# Tuning a minibinder against an RNA 2',3'-cyclic phosphodiesterase

An arginine reaches from one strand of the target toward two of the binder's helices, at the edge of a site where basic side chains mingle with hydrophobic ones. The target is an RNA 2',3'-cyclic phosphodiesterase from Planctomycetota, and the binder has 65 residues. All structures and binding outcomes here come from computation, not measurement.

Target sequence: MTIRAFIAIEIGKEIKRKLSEFLSQLKETNADVKWVFPENIHLTLKFIGYIEEETLPGLNKIINDAISCLSPFNISIRNIGAFPNLKKPRIIFVCVQDKGNSLAKIYEKLDKGVEKLGIKRESKKYVGHITLGRIRSQKNISKLINTLKSDTEHFFGLEKVNYISLMQSKLTPTGPIYTRLNSFMLN

Starting design: MPFFSAEIRELFNEMLAADDFGEFESRYDRLPDVILDDDPNSQEAQEAFDILESIRDERRREFRR

The two are predicted to dock like this:
Amino acid sequence: MTIRAFIAIEIGKEIKRKLSEFLSQLKETNADVKWVFPENIHLTLKFIGYIEEETLPGLNKIINDAISCLSPFNISIRNIGAFPNLKKPRIIFVCVQDKGNSLAKIYEKLDKGVEKLGIKRESKKYVGHITLGRIRSQKNISKLINTLKSDTEHFFGLEKVNYISLMQSKLTPTGPIYTRLNSFMLN
Amino acid sequence: MPFFSAEIRELFNEMLAADDFGEFESRYDRLPDVILDDDPNSQEAQEAFDILESIRDERRREFRR
Repeated sequence: MTIRAFIAIEIGKEIKRKLSEFLSQLKETNADVKWVFPENIHLTLKFIGYIEEETLPGLNKIINDAISCLSPFNISIRNIGAFPNLKKPRIIFVCVQDKGNSLAKIYEKLDKGVEKLGIKRESKKYVGHITLGRIRSQKNISKLINTLKSDTEHFFGLEKVNYISLMQSKLTPTGPIYTRLNSFMLN
Repeated sequence: MPFFSAEIRELFNEMLAADDFGEFESRYDRLPDVILDDDPNSQEAQEAFDILESIRDERRREFRR
């Protein structure tokens, strides 16, 4: 049986609440955006893709090895961005700042480690972001862009990373459903 | 150009098979969800978004007529 898997940091309820309050301002623009449901807000460390269930024990070991030398750390959830940029946005996200570079270190170990499972490495630089929504059309886009530009410097809080999660993604007509398969505690 | 993964190609085909604009929009919204799980800033993702937006614009014009 195959599962669609990714490795992520789950975002706490307080930061999700602050993000939801900010999103309420953006929703008032009536721009045509598919906003991420609060329960789906997360920080991806590494997308894995489709794997057989029999691969999970090996993946669990790789994840444990990737965090084995790391203590809990804080990440700063602040500032708004857009892919590809704020002038012609497609994806609206909140930025993640990590002074200790722990996220990039975990990502690199995961990316290298999954090679042992036959999963091709990406070998790219990790850039942490939390997706908030996808723009579906140009309806009221100028109002949205103006609101985004006036609020790009915004602090949502510190998230203490005590554990990372192995997640399953199930695609449905109304959006993805994410289920935690396992969690891995930092020391 | 776009040597999309099998998953993305399959979803494109399902989207293109829609019989009306409502069905098209429902299917259209699923494909970006696949992209967002992975890397929405990758070259493959940006090319997929370009194609999606072009198709939606064309279908919106077709269904208005």

That arginine is the target's R134. The binder meets the site mainly with helix 2, helix 3 and the loop between them. Each trial makes its swaps on the current lead, the best design so far, and is compared with it.

## Trial 1: F49W and E53L

On the binder's helix 3, F49 rests against target R90 and I91, while E53 forms a salt bridge with R90. Swapping them for tryptophan and leucine is predicted to impair binding. The variant has no reliable placement on the target. Losing the charge pair while adding bulk beside it may be responsible.

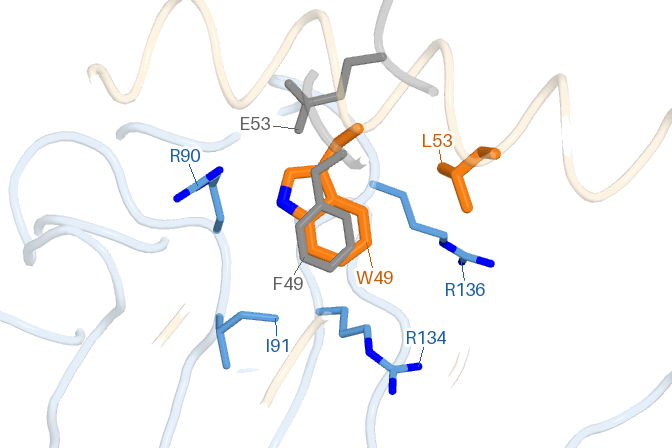
F49W and E53L near target R90, I91, R134 and R136, with old side chains gray, new ones orange and target residues blue. Throughout, dashed lines are the polar contacts of just the one model drawn; some don't hold up in repeat predictions, and the text doesn't count them.

## Trial 2: D29F and D33N

Both swaps neutralize acids on helix 2, where D29 pairs with target R134 and R136, and D33 with target K34. The variant comes out behind in the prediction, and its position is uncertain. This basic patch plausibly favors the negative charges that were removed.

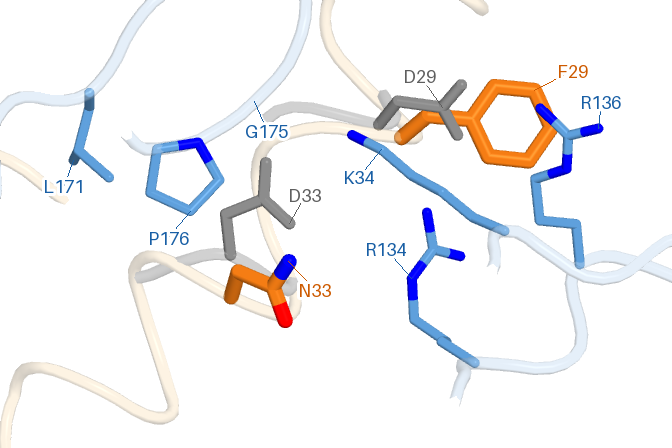
D29F and D33N overlaid on the starting pose, near target K34, R134 and R136.

## Trial 3: R30K and D37N

Binder R30 leans on target P173. D37, further along helix 2, pairs with target R4, packs on F47 and hydrogen-bonds to S169 and Y178. With lysine and asparagine in their places, the design is expected to be a weaker binder. No dependable pose emerges. Asparagine keeps aspartate's shape but cannot form the salt bridge, a likely cost.

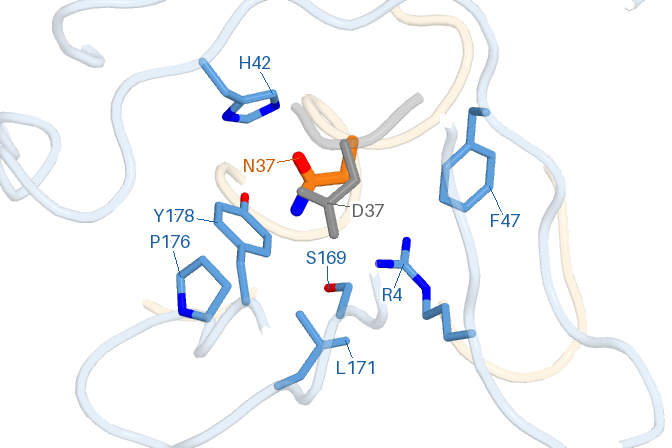
D37N overlaid on the starting pose, near target R4, F47, S169 and Y178.

## Trial 4: R30F and D38S

Phenylalanine replaces R30 beside target P173. Serine replaces D38, which touches target F47 and lies near the like-charged E122. Together they are predicted to impair binding. The complex is too uncertain for contacts to explain why, and the starting design remains the current lead.

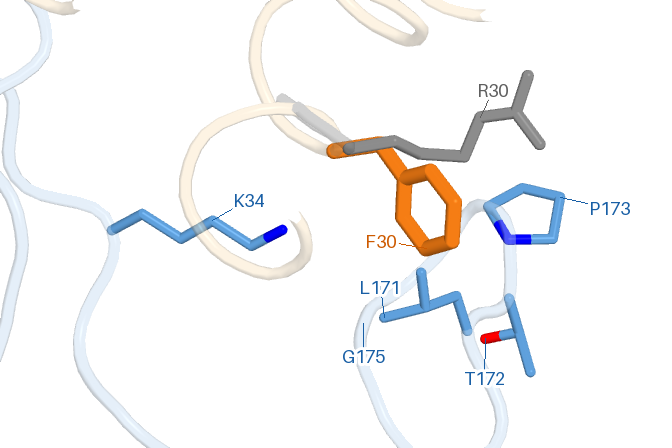
R30F overlaid on the starting pose, near target L171, T172 and P173.

## Trial 5: R30I and D38Q

The same positions, facing target P173 and F47, now receive isoleucine and glutamine. This design comes out far ahead in the prediction and becomes the current lead.

I30 only grazes target T172. Q38 keeps the F47 contact without putting a negative charge near E122, and binder D29 loses its salt bridges. Relieving repulsion may help, but serine also removed that charge, so glutamine's length or the change at position 30 probably matters too.

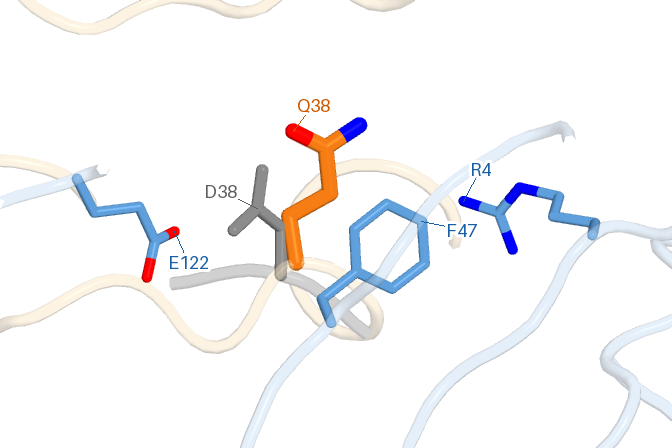
D38Q beside target R4, F47 and E122.

## Trial 6: S42Y and D50N

Binder S42, in the loop, touches target F83, and D50 on helix 3 pairs with R90. After the swaps to tyrosine and asparagine, the design is expected to be a much weaker binder. Y42 reaches F83 and P84, while N50 holds R90 by a hydrogen bond only. The lost charge or the bulkier loop could be to blame.

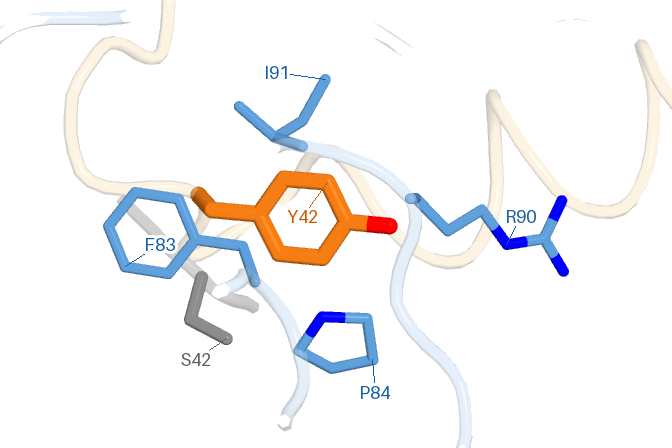
S42Y beside target F83, P84, R90 and I91.

## Trial 7: D33Q and F49W

In the current lead, D33 packs on target P176 and F49 on I91. Glutamine and tryptophan at these positions are predicted to impair binding. Both touch more of the target, with Q33 adding L171 and W49 adding R90 and R134. However, binder D37 loses its packing on R4 and its hydrogen bond to S169, so local gains may be offset elsewhere.

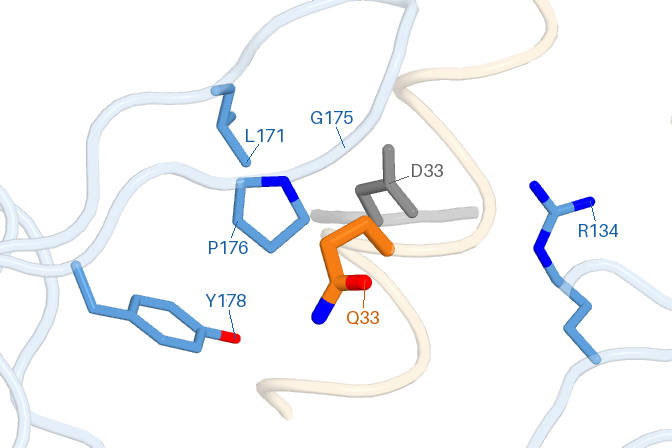
D33Q near target R134, L171 and P176.

## Trial 8: D37E, P40A and Q46M

Binder D37 holds target R4, F47, S169 and Y178, P40 skims F83, and Q46 rests on P84. The three swaps leave predicted binding about level, and none is kept. E37 preserves the salt bridge and hydrogen bonds, suggesting that a longer acid can do the same job. A40 packs on F83 and M46 spreads over F83, P84 and R90, without net benefit.

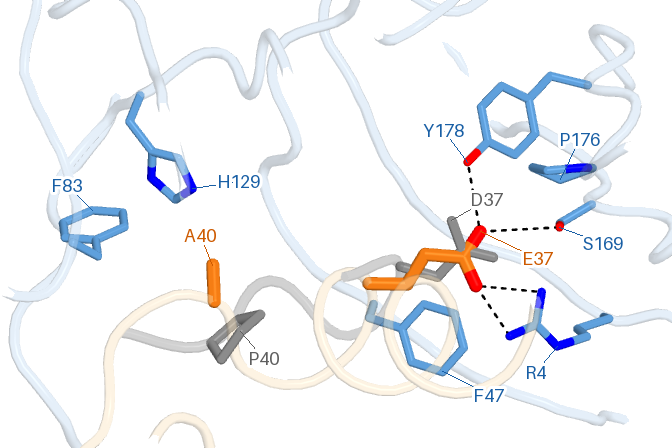
D37E and P40A near target R4, F47, F83, S169 and Y178.

## Trial 9: P32T, Q38L and F49W

Before these swaps, binder P32 lies against target R134, Q38 against F47 and F49 against I91. The variant comes out ahead in the prediction, and all three carry forward.

T32 adds a hydrogen bond to R134, W49 packs on R90, I91 and R134, and binder E25 and D29 pair with R136 and R134. L38 makes no lasting contact. Tryptophan appeared in two losing variants, so its value may depend on partners such as T32, which helps surround the arginine.

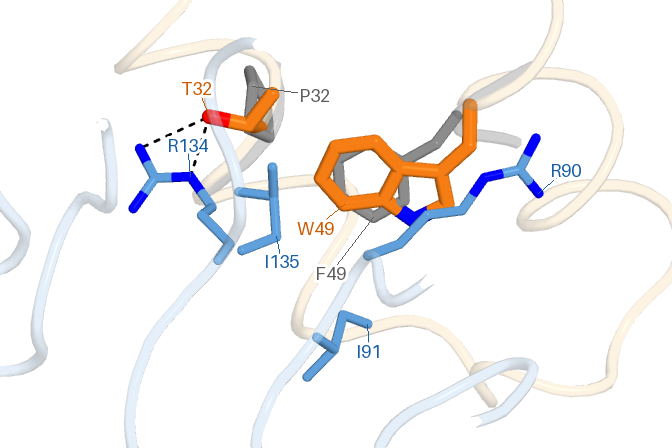
P32T and F49W around target R90, I91, R134 and I135.

## Trial 10: V34A, N41G and E53L

Binder V34 packs on target L171, N41 brushes F83, and E53 pairs with R90. Trimming the first two and making the third a leucine is predicted to impair binding. A34 still touches L171 and bonds to R4 through its backbone, G41 grazes K124, and L53 lies on R90. Binder W49 slips off R134, which may contribute along with the lost salt bridge.

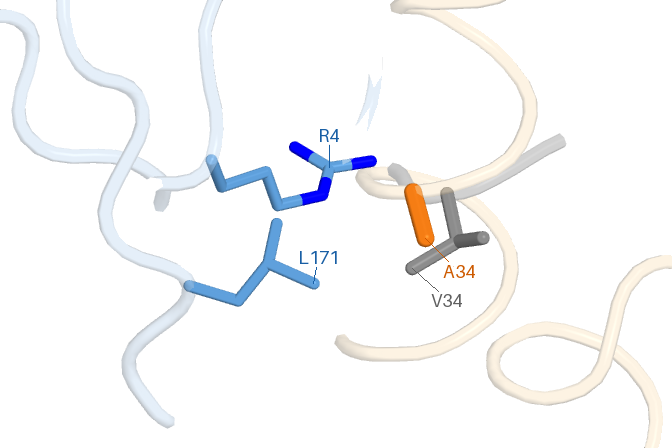
V34A beside target R4 and L171.

## Trial 11: D37I and P40M

Isoleucine replaces D37, the partner of target R4 and F47, and methionine replaces P40, which sits on F83 and H129. The result falls far behind in the prediction. The binder adopts a different pose, with I37 at target T44 and V127 and M40 on F83. As in trial 3, the acid facing R4 is gone, suggesting that it helps set the binder's position.

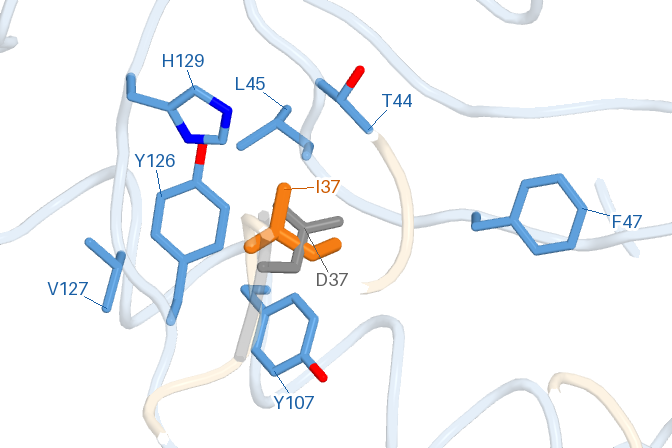
D37I near target T44, F47 and V127, with the earlier binder overlaid on the new pose.

## Trial 12: D29E, D33R and R56Q

Binder D29 pairs with target R134 and R136, D33 also pairs with R134, and R56 lightly contacts R136 and S137. With all three swapped, the design is expected to be a much weaker binder. It finds no trustworthy pose. Reversing the charge at position 33, beside several basic target residues, is a plausible cause.

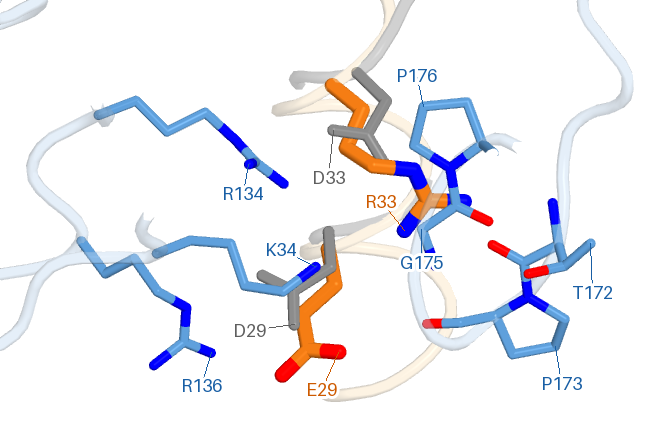
D29E and D33R overlaid on the current lead's pose, near target K34, R134 and R136.

## Trial 13: S26G, L38Q and E53L

Binder S26 grazes target P173, L38 has no steady partner, and E53 pairs with R90. These swaps are predicted to improve binding, giving a new current lead.

G26 remains marginal, Q38 regains F47, and L53 packs on R90, I135 and R136. Binder D50 gains a salt bridge with K88. Leucine may suit the nonpolar stems of these arginines, but E53L also featured in two losses. Its reach to I135 and R136, not seen in trial 10, could be the difference.

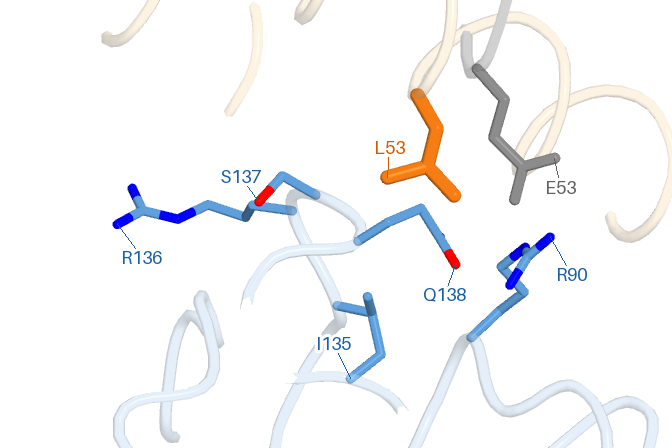
E53L beside target R90, I135 and R136.

## Trial 14: D33Q, L36T and D37E

On helix 2, D33 skims target P176, L36 packs on I91, and D37 holds R4 and F47. The variant comes out behind in the prediction. E37 keeps both partners, and Q33 and T36 now touch R134, but binder D29 and T32 lose their salt bridge and hydrogen bond to it. Trading those bonds for simple packing may be the cost.

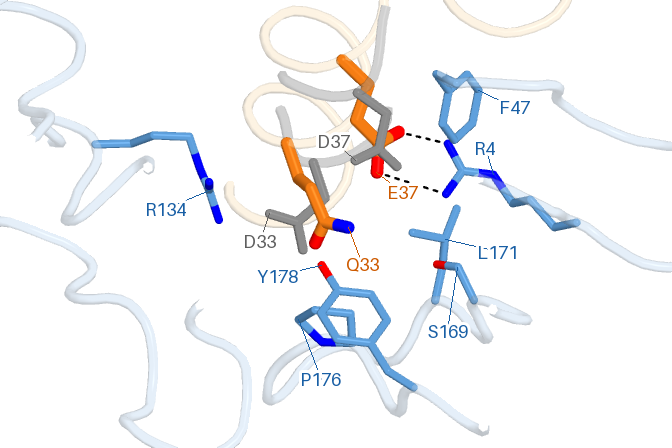
D33Q and D37E near target R4, F47, R134 and P176.

## Trial 15: D37E, Q46M and D57E

Binder D37 faces target R4 and F47, Q46 touches P84, and D57 has no regular contact. Predicted binding is essentially unchanged by the swaps, so the current lead stays. E37 adds hydrogen bonds to S169 and Y178, M46 adds F83, and E57 stays unengaged. As in trial 8, either acid seems to serve.

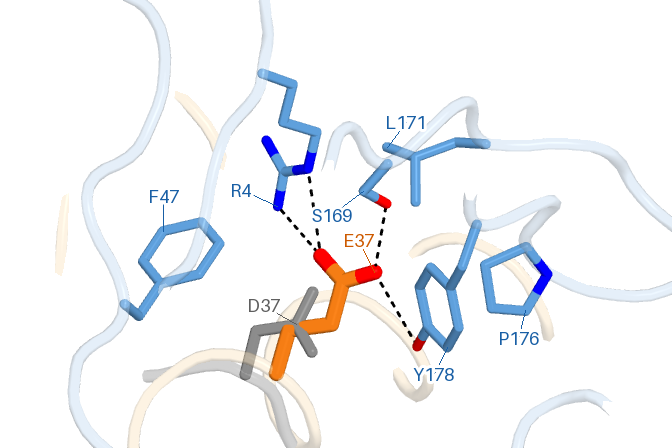
D37E near target R4, F47, S169 and Y178.

## Trial 16: L36T and P40A

Two binder residues shrink: L36, which lies on target I91, and P40, which lies on F83. The pair is predicted to impair binding severely. A40 keeps F83, but T36 trades I91 for T131, and binder D29 and T32 lose contacts with R134. Because P40A was tolerated in trial 8 and both L36T variants lose, the missing leucine is the likelier cause.

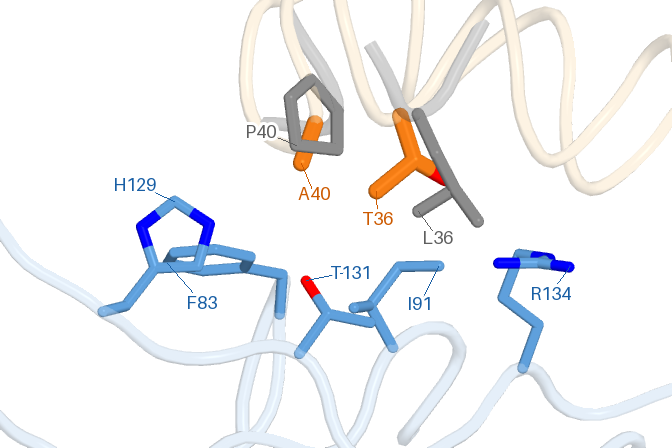
L36T and P40A near target F83, I91, T131 and R134.

## The resulting design

The best design comes from trial 13 and carries S26G, R30I, P32T, D38Q, F49W and E53L. It has a confidently modelled interface and is expected to be a much stronger binder than the starting design.

Final sequence: MPFFSAEIRELFNEMLAADDFGEFEGRYDILTDVILDQDPNSQEAQEAWDILLSIRDERRREFRR

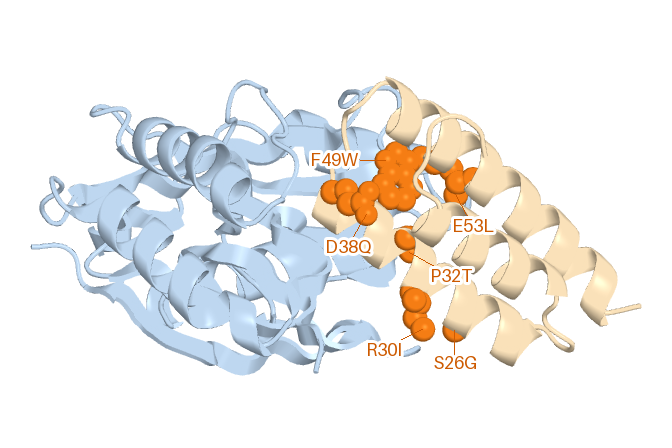
The final complex, with the target pale blue, the binder pale orange and the changed side chains as orange spheres.

## What this target wants from a binder

The predictions favor acids facing the target's basic residues: binder E25 at R136, D29 at R134, D50 at K88 and R90, and aspartate or glutamate at position 37 for R4. Between them, they favor nonpolar packing, with I30 on target L171, T172 and P173, L36 on I91, W49 across R90, I91 and R134, and L53 against R90, I135 and R136. Small, polar T32 hydrogen-bonds to R134, and neutral Q38 suits F47 near the acidic E122.

Variants fare worse in the predictions when they remove the acid at binder position 33, 37 or 50, shorten L36, or give up the polar bonds to R134. Extra contacts alone are no guarantee of a gain. Every swap was tried in combination, so these preferences are inferences, and W49 and L53 in particular appear useful only in suitable company.